The target was the predicted 3'-5' exonuclease PolB-like domain-containing protein, from Bacteria.

Target sequence: MYFIFDIETIPDFNFIRTVLNDQDSDQETLLEIASEELARNKSGFLPPMYHRMVSWVGLWIENTGQPKQKVSWNGEDEKEGLQQIFDAIGTFKDFGLIHHNGKGFDIPVLIYRAMKHGLQMPVRLNDYDIRYRYSKHNIDLVDEFSNYGASSWPKLKHLGQLIGIPFKQTGEGNQVLAMFERKELELIEHYCYEDVMATYIVWLYHQYSTGHIPQDQFNNLKERALSKLDEIQSK

The binder was a nanobody, numbered here sequentially along its chain rather than by an antibody scheme.

Starting binder sequence: EVQLVESGGGLVQTGGSLRLSCTASGSISTLHLMGWYRQVPGTQYELVAGIYKGGGTFYEDSVKGRFTISRDNAKNTLYLQMNSLKPEDTGMYYCAGNLEYDDDFSWGQGTQVTVSS

Structure prediction before any mutation:
């Protein structure tokens, strides 16, 4: 089995204020300062340490690639959300992970937030076959397409354009924060689910083109996945 | 091995309600995931709803908002409240659960749910 997952985050304003020693700036000004002082790139996107989780979606798939079950959470109580994704990951023993940039973002965020809340992560995440750099049980599509950083890192949206499938992405700019402030938590989760389905579809194409699954299996799974994505996008 | 026994299945009209119960031979508080699975004729088993030891719940998309999973630790019983039933909900419903990090689930015998048009 594999667990395909993605998280959605907002800035941890309390922590950012502590790091910058700035209790007085309004939120917009604080974000501008944080983008200049704490971001390590020209986009102004904050490193994982400055994020808190507000939603996640996970999709359990069988070794055949067949979807088994979807699990998810959204909310304002991060500790509750962390406990639930850890419960989801802790359900099975023999499985791998699939994600897009999860080694660079999602997994670091989960570690930092577990430390903040005094939570223990599932023992599976410490297994050698998960932690090993070239593990077949911790599949980051960024690593698979970049050959572990020897080439450029593809954006999920551009991978969709390459295969002719439009993926929406919600993590750019302050879209997630704006939805959270409007209490649109179900909408945040909805976009997270689209990203999980996008990751799954890109993974199916990768498995077919690299010779891991035959054409008829790929066409069957792809048709079902595209039908599900269309259903999700029409809401 | 924990023994699970389902009850509460039956025949119901479209739009009706049923409440499934699952009783365990051991304490349900020791199970990590408890859930309801169904087998629709000619298909594989699908998870309908689950509840973790920590209290988190999740639902299959087609039942979200219609079905509610819960447990009563005092009665050592897992419940599935099924509202607004549709013909597509027809199937054999199984209670299942596991210990943490255990791929081997304990399964009940199943209870039939039939939703007539």
């Amino acid at each position: 089995m594999y667990f395909i997952f993605d998280i959605e985050t907002i800035p941890d304003f309390n922590f950012i204020r502590t790091v910058l020693n700035d209790q007085d700036s309004d939120q917009e000004t604080l974000l501008e300062i944080a983008s200049e002082e704490l971001a390590r790139n020209k986009s102004g996107f904050l490193p994982p340490m400055y994020h808190r989780m507000v939603s996640w979606v996970g999709l359990w798939i069988e070794n055949t690639g067949q979807p088994k079950q979807k699990v998810s959470w959204n909310g304002e109580d991060e500790k509750e959300g962390l406990q639930q994704i850890f419960d989801a990951i802790g359900t099975f023993k023999d499985f791998g992970l699939i994600h897009h940039n999860g080694k660079g973002f999602d997994i670091p965020v989960l570690i930092y937030r577990a430390m903040k809340h005094g939570l223990q992560m599932p023992v599976r995440l410490n297994d050698y076959d998960i932690r090993y750099r070239y593990s077949k049980h911790n599949i980051d599509l960024v690593d698979e397409f970049s050959n572990y950083g020897a080439s450029s890192w593809p954006k999920l949206k551009h991978l969709g354009q390459l295969i002719g499938i439009p993926f929406k992405q919600t993590g750019e700019g302050n879209q997630v924060l704006a939805m959270f402030e409007r209490k649109e938590l179900e909408l945040i989760e909805h976009y997270c689910y689209e990203d999980v389905m996008a990751t799954y579809i890109v993974w199916l194409y990768h498995q077919y083109s690299t010779g891991h699954i035959p054409q008829d299996q790929f066409n069957n799974l792809k048709e079902r996945a595209l039908s599900k994505l269309d259903e999700i996008q029409s809401k | 091995e924990v023994q699970l026994v389902e009850s509460g299945g039956g025949l119901v009209q479209t739009g009706g309600s049923l409440r499934l119960s699952c009783t365990a031979s051991g304490s349900i508080s020791t199970l990590h995931l408890m859930g309801w699975y169904r087998q629709v004729p000619g298909t594989q088993y699908e998870l309908v709803a689950g509840i973790y030891k920590g209290g988190g719940t999740f639902y299959e998309d087609s039942v979200k908002g219609r079905f509610t999973i819960s447990r009563d630790n005092a009665k050592n019983t897992l419940y599935l409240q099924m509202n607004s039933l549709k013909p597509e909900d027809t199937g054999m419903y199984y209670c299942a659960g596991n210990l943490e990090y255990d791929d081997d689930f304990s399964w009940g015998q199943g209870t039939q749910v039939t939703v007539s048009s």

Every structure and every binding outcome discussed below was computed, not measured, so whether any of these designs truly binds is unknown.

## Design 1: G54->N + Y101->R

The first design changed two loops of the parent sequence. G54, in CDR2, only grazed the target's D87. Y101, in CDR3, did much more: it packed against the target's G90, P122 and V123, shared a backbone-to-backbone hydrogen bond with G90, and its side chain hydrogen-bonded to the backbone of V123.

The double variant was predicted to associate far less readily than the parent sequence, which therefore stayed unchanged. The model gave no reliable placement for the complex, so no new contacts can be read. One plausible factor is charge: R101 would bring a positive group into a region that already holds the target's K93 and R124. The pairing leaves the share of N54 unknown.

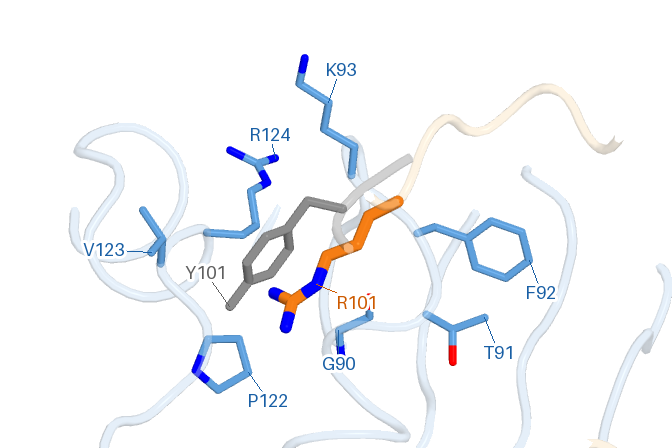
Close-up of Y101->R near the target's G90, T91, F92, K93, P122, V123 and R124, with the old side chain gray, the new one orange and the target's residues blue. Only one of the repeated predictions is pictured each time, with dashes for its possible hydrogen bonds; the description keeps to bonds found in a majority of the models.

## Design 2: Y101->E + D103->W

Both mutations fell in CDR3. Y101 had the contacts just described, with G90, P122 and V123. D103 packed on the target's K93, and its side chain hydrogen-bonded to the backbone of K93 and D94.

With these mutations, engagement with the target was predicted to be severely impaired, and the parent sequence was kept. Again the predicted complex was too uncertain to show which contacts replaced the old ones. Tryptophan is much bulkier than aspartate, so crowding beside K93 may have contributed, though this design cannot separate W103 from E101.

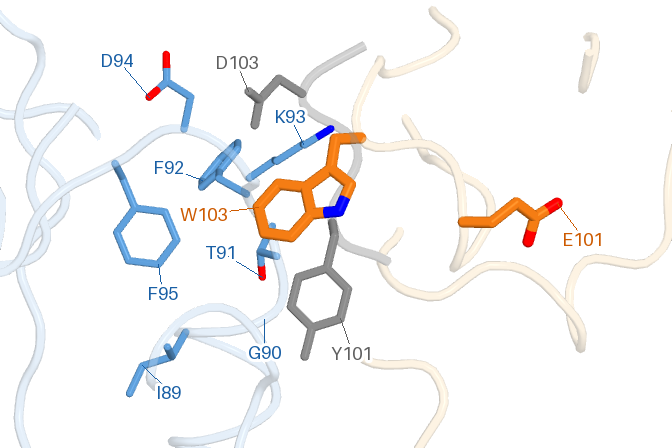
Close-up of Y101->E + D103->W, laid onto the earlier design's pose, near the target's I89, G90, T91, F92, K93, D94 and F95.

## Design 3: F58->L + E100->P

F58, in CDR2, packed its aromatic ring on the target's Q69 and V71. E100, in CDR3, made only slight contact with G90.

Following this pair of mutations, the binder was predicted to bind the target more weakly, and the parent sequence was retained. L58 merely brushed Q69 and V71, while P100 kept the same slight contact with G90. Elsewhere, the binder's D61 lost its salt bridge with the target's K228 and its hydrogen bond to Y193, along with an unfavorable closeness to E231. Leucine is smaller than phenylalanine and has no ring, which probably explains the thinner packing at 58. Whether that drove the overall result is less certain, because proline came with it.

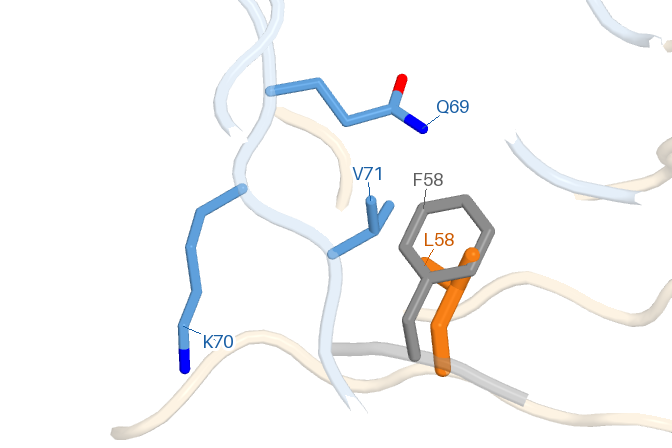
Close-up of F58->L near the target's Q69, K70 and V71.

## Design 4: Y52->F + G56->L

Here both mutations were in CDR2. Y52 packed on the target's D87 and A88, and G56 lightly touched Q84.

The variant was predicted to associate about as readily as the parent sequence, so neither mutation was carried forward. F52 held the same packing on D87 and A88, which suggests that the tyrosine's hydroxyl group mattered little there. L56 gained packing on the target's W56 and Q84, and the binder's Y101 added packing on K93. Against that, H32 and L33 stopped packing on T91, and D61 lost its hydrogen bond to Y193. New contacts at one loop did not add up to a predicted improvement overall.

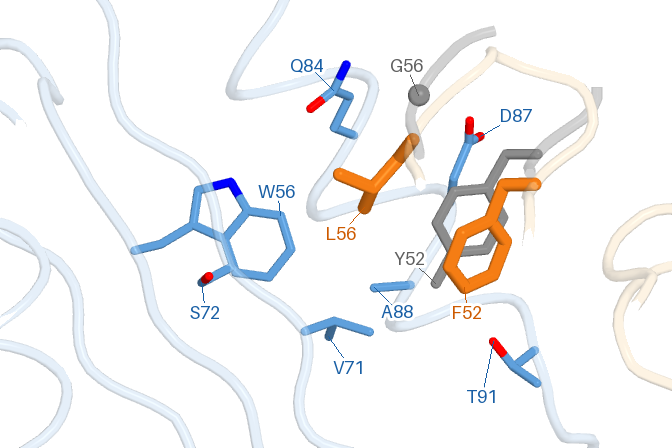
Close-up of Y52->F + G56->L near the target's W56, V71, S72, Q84, D87, A88 and T91.

## Design 5: Y52->L + F105->M

This design returned to Y52, still packed on D87 and A88, and added F105 in CDR3, which packed on the target's F92.

Engagement with the target was predicted to be largely preserved, and the parent sequence stayed in place. L52 still packed on D87 and A88, so a greasy side chain without a ring could also fill this spot. M105 made only faint contact with F92, perhaps because it lacks the aromatic ring. The binder's K64 also moved out of its unfavorable closeness to the target's K70. How these changes balanced cannot be settled from the contacts.

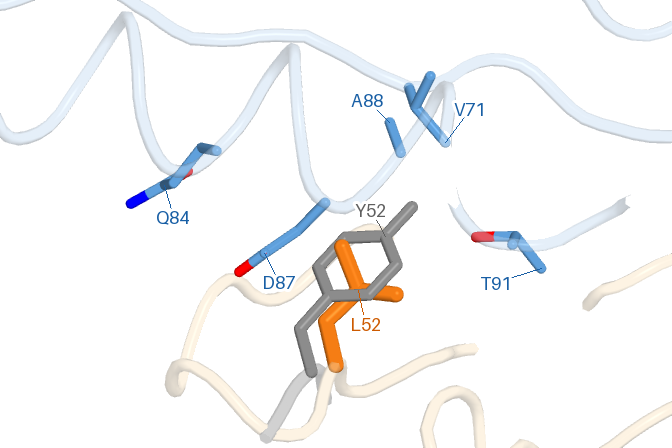
Close-up of Y52->L near the target's V71, Q84, D87, A88 and T91.

## Design 6: Y52->F + Y101->E

Y52->F appeared again, this time beside Y101->E. In the parent sequence, Y52 packed on D87 and A88, while Y101 contacted G90, P122 and V123.

Following these mutations, the binder was predicted to bind about as strongly as before, and the parent sequence did not change. F52 kept its packing. E101 kept the backbone hydrogen bond with G90, still packed on G90, and exchanged its contacts with P122 and V123 for packing on K93. Opposite charges on E101 and the target's K93 may have helped to offset the loss. L33 no longer packed on T91. Glutamate at 101 was thus tolerated in this pairing, unlike its earlier pairing with W103.

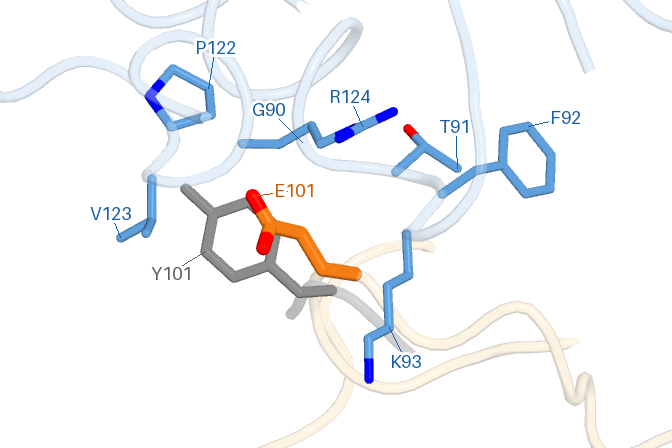
Close-up of Y101->E near the target's G90, T91, F92, K93, P122, V123 and R124.

## Design 7: L33->S + Y101->H

L33, in CDR1, packed on the target's T91. Y101 again supplied the packing on G90, P122 and V123 and the hydrogen bonds to G90 and V123.

The variant was predicted to associate far less readily than the parent sequence, which was kept. No dependable arrangement of the complex emerged, so the fate of individual contacts is unknown. Serine is smaller and more polar than leucine, and may have given up the hydrophobic contact at T91. The histidine may have contributed as well; the pair does not tell them apart.

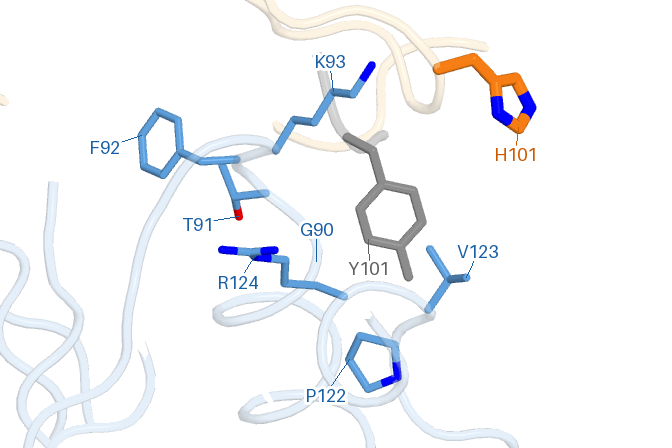
Close-up of Y101->H, laid onto the earlier design's pose, near the target's G90, T91, F92, K93, P122, V123 and R124.

## Design 8: G56->N + L99->V

G56 touched the target's Q84 only lightly, and L99, in CDR3, had an equally light contact with T91.

With this pair, engagement was predicted to be impaired, so the parent sequence remained. Yet N56 packed on Q84 and formed a hydrogen bond to D87, V99 kept its light touch on T91, and Y101 gained packing on K93. The losses lay elsewhere: H32 and L33 no longer packed on T91, and D61 lost its hydrogen bond to Y193. Those losses may outweigh the gain, but similar ones accompanied L56 without a predicted penalty, so the contacts do not fully explain the result.

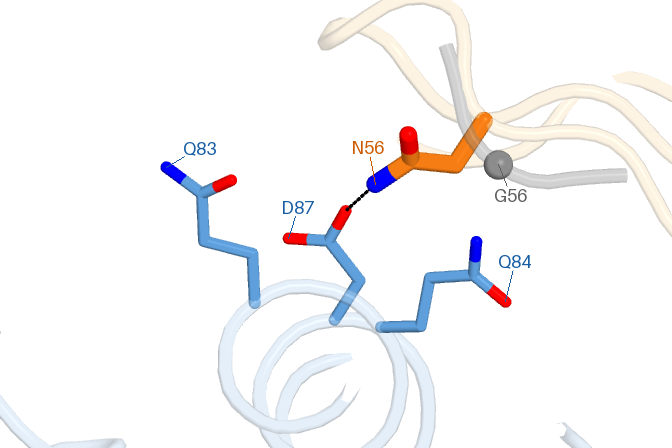
Close-up of G56->N near the target's Q83, Q84 and D87.

## Design 9: Y52->F + E100->Q

Y52 packed on D87 and A88, as before. E100 sat at the edge of the contact with G90.

Following these mutations, the binder was predicted to bind the target more strongly. Both were carried forward, and F52 and Q100 became part of the parent sequence. F52 kept the familiar packing, while Q100 lightly touched T91 as well as G90. K64 gained a salt bridge with the target's E186, and Y101 a backbone-to-backbone hydrogen bond with T91, although F58 lost its packing on Q69. Glutamine keeps the polarity of glutamate without its charge, which may suit this spot better. F52 had been roughly neutral in two other pairings, which hints at Q100, but neither mutation was tested alone.

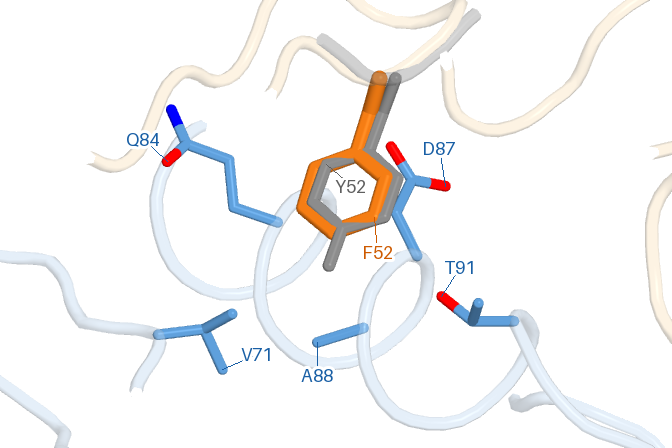
Close-up of Y52->F near the target's V71, Q84, D87, A88 and T91.

## Design 10: G54->A + T57->A

In the updated parent sequence, G54 lightly touched D87, and T57, also in CDR2, lightly touched the target's S72 and Q84.

The variant was predicted to associate about as readily as its parent, which stayed as it was. A54 made slight contact with Q83 as well as D87, and A57 kept only the touch on Q84. Both replacements are small and the original contacts were slight, so there was probably little to gain or lose.

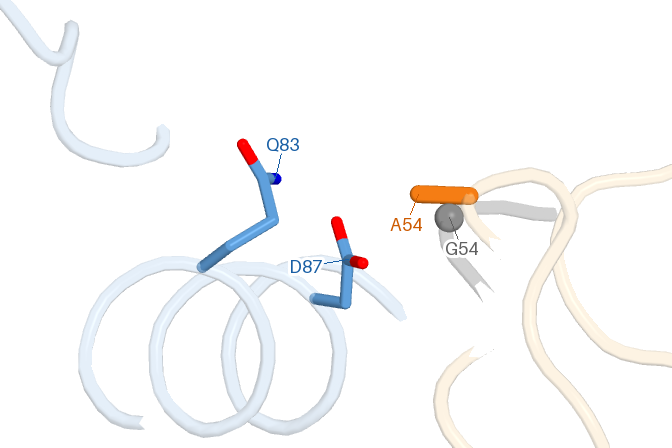
Close-up of G54->A near the target's Q83 and D87.

## Design 11: N98->L + D103->N

Both mutations were in CDR3. The side chain of N98 hydrogen-bonded to the backbone of T91. D103 packed on F92 and K93 and hydrogen-bonded to the backbone of K93.

Engagement with the target was predicted to be enhanced, and both mutations joined the parent sequence. L98 now packed on F92, trading a polar contact for a hydrophobic one that plausibly suits an aromatic neighbor. N103 kept the hydrogen bond to K93's backbone without carrying a charge. H32 gained a hydrogen bond to T91, the backbone of G54 one to D87, and F58 packed on Q69 again. There were costs: L33 lost its packing on T91, and the salt bridges D61 to K70 and K64 to E186 disappeared. The credit belongs to the pair.

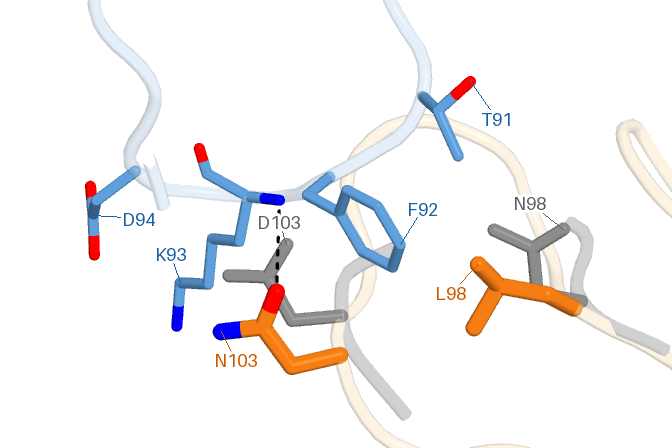
Close-up of N98->L + D103->N near the target's T91, F92, K93 and D94.

## Design 12: F58->Y + D102->G

F58 packed on Q69 and V71. D102, in CDR3, lightly touched T91, F92 and K93.

Following these mutations, the binder was predicted to bind far more weakly, and the parent sequence was kept. The complex could not be modelled with confidence. Glycine removed a negative side chain near the positive K93, a possible loss, but the added hydroxyl of Y58 cannot be excluded as a cause.

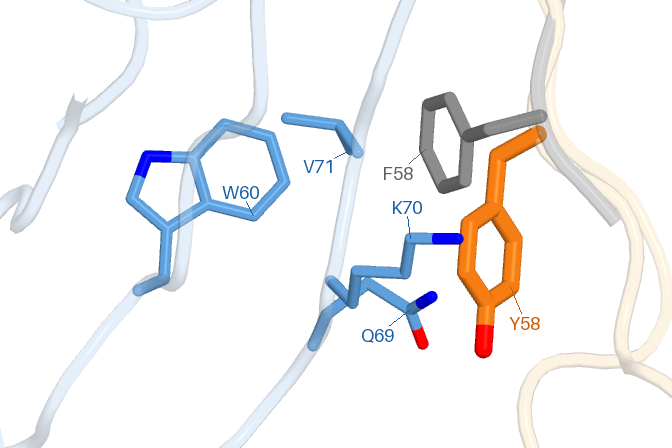
Close-up of F58->Y, laid onto the earlier design's pose, near the target's W60, Q69, K70 and V71.

## Design 13: G56->E + L99->V

G56 lightly touched Q84, and L99 lightly touched T91.

This variant was predicted to associate far less readily than the parent sequence, which did not change. The predicted pose was too unsure to interpret. E56 would put a negative charge near the target's D87, so repulsion is a reasonable suspicion. V99 was present here and in the weaker N56 design, so it may share the blame.

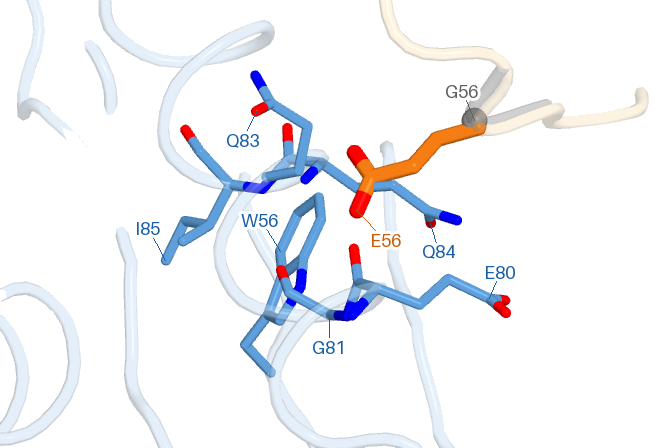
Close-up of G56->E, laid onto the earlier design's pose, near the target's W56, E80, G81, Q83, Q84 and I85.

## Design 14: L33->V + F58->L

L33 now made slight contact with the target's W60 and T91, and F58 packed on Q69 and V71.

Engagement was predicted to be severely impaired, and the parent sequence was retained. No trustworthy set of new contacts was available. Both replacements are smaller than the originals, so lost hydrophobic contact is a likely contributor, with the two positions inseparable.

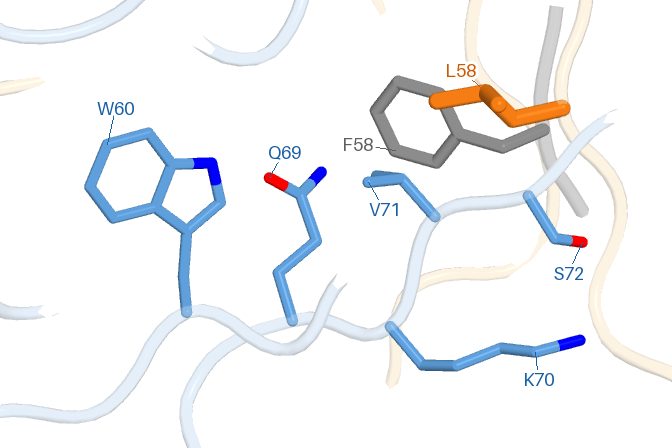
Close-up of F58->L near the target's W60, Q69, K70, V71 and S72.

## Design 15: L99->G + Y101->H

L99 lightly touched T91. In the current parent sequence, Y101 packed on G90, F95 and R124 and shared a backbone-to-backbone hydrogen bond with T91.

Following these mutations, the binder was predicted to bind the target far more weakly, and the parent sequence stood. The interface could not be placed reliably. Glycine removes the whole side chain at 99, which may have cost contact and loop rigidity; the effect of H101 remains unresolved.

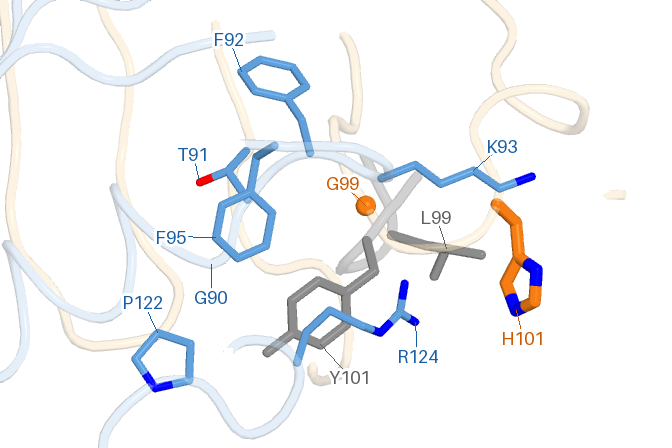
Close-up of L99->G + Y101->H, laid onto the earlier design's pose, near the target's G90, T91, F92, K93, F95, P122 and R124.

## The final design

The best design overall was the one from N98->L + D103->N, which also carried Y52->F + E100->Q. It was predicted to bind far more strongly than the starting sequence, with moderate confidence in its modelled interface.

Final binder sequence: EVQLVESGGGLVQTGGSLRLSCTASGSISTLHLMGWYRQVPGTQYELVAGIFKGGGTFYEDSVKGRFTISRDNAKNTLYLQMNSLKPEDTGMYYCAGLLQYDNDFSWGQGTQVTVSS

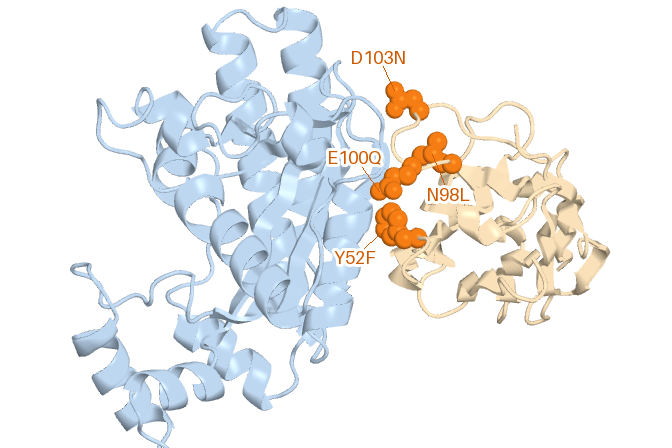
The whole final complex, with the target pale blue, the binder pale orange and the side chains that differ from the start shown as orange spheres.

## What this target wants from a binder

The predictions favored a CDR3 that lies along the target's G90 to K93 stretch. There, L98 and F105 offered hydrophobic packing to F92, while Q100 and N103 offered uncharged polar side chains that hydrogen-bonded to the backbone of G90 and K93. Position 101 favored tyrosine; glutamate was tolerated once, whereas arginine and histidine appeared only in designs predicted to be much weaker, always with a partner mutation.

In CDR2, position 52 needed a hydrophobic surface against D87 and A88, and phenylalanine or leucine served. Position 58 was best left as phenylalanine against Q69 and V71, since leucine and tyrosine came only with predicted losses. Small residues sufficed at 54, and at 56 a negative charge is best avoided near D87. In the framework, D61 is worth keeping for its salt bridge with K228.

The predictions also advise caution about shrinking L33 or L99, or placing tryptophan at 103. Because these mutations were tested in pairs, each of those warnings is a suspicion to check with single mutations.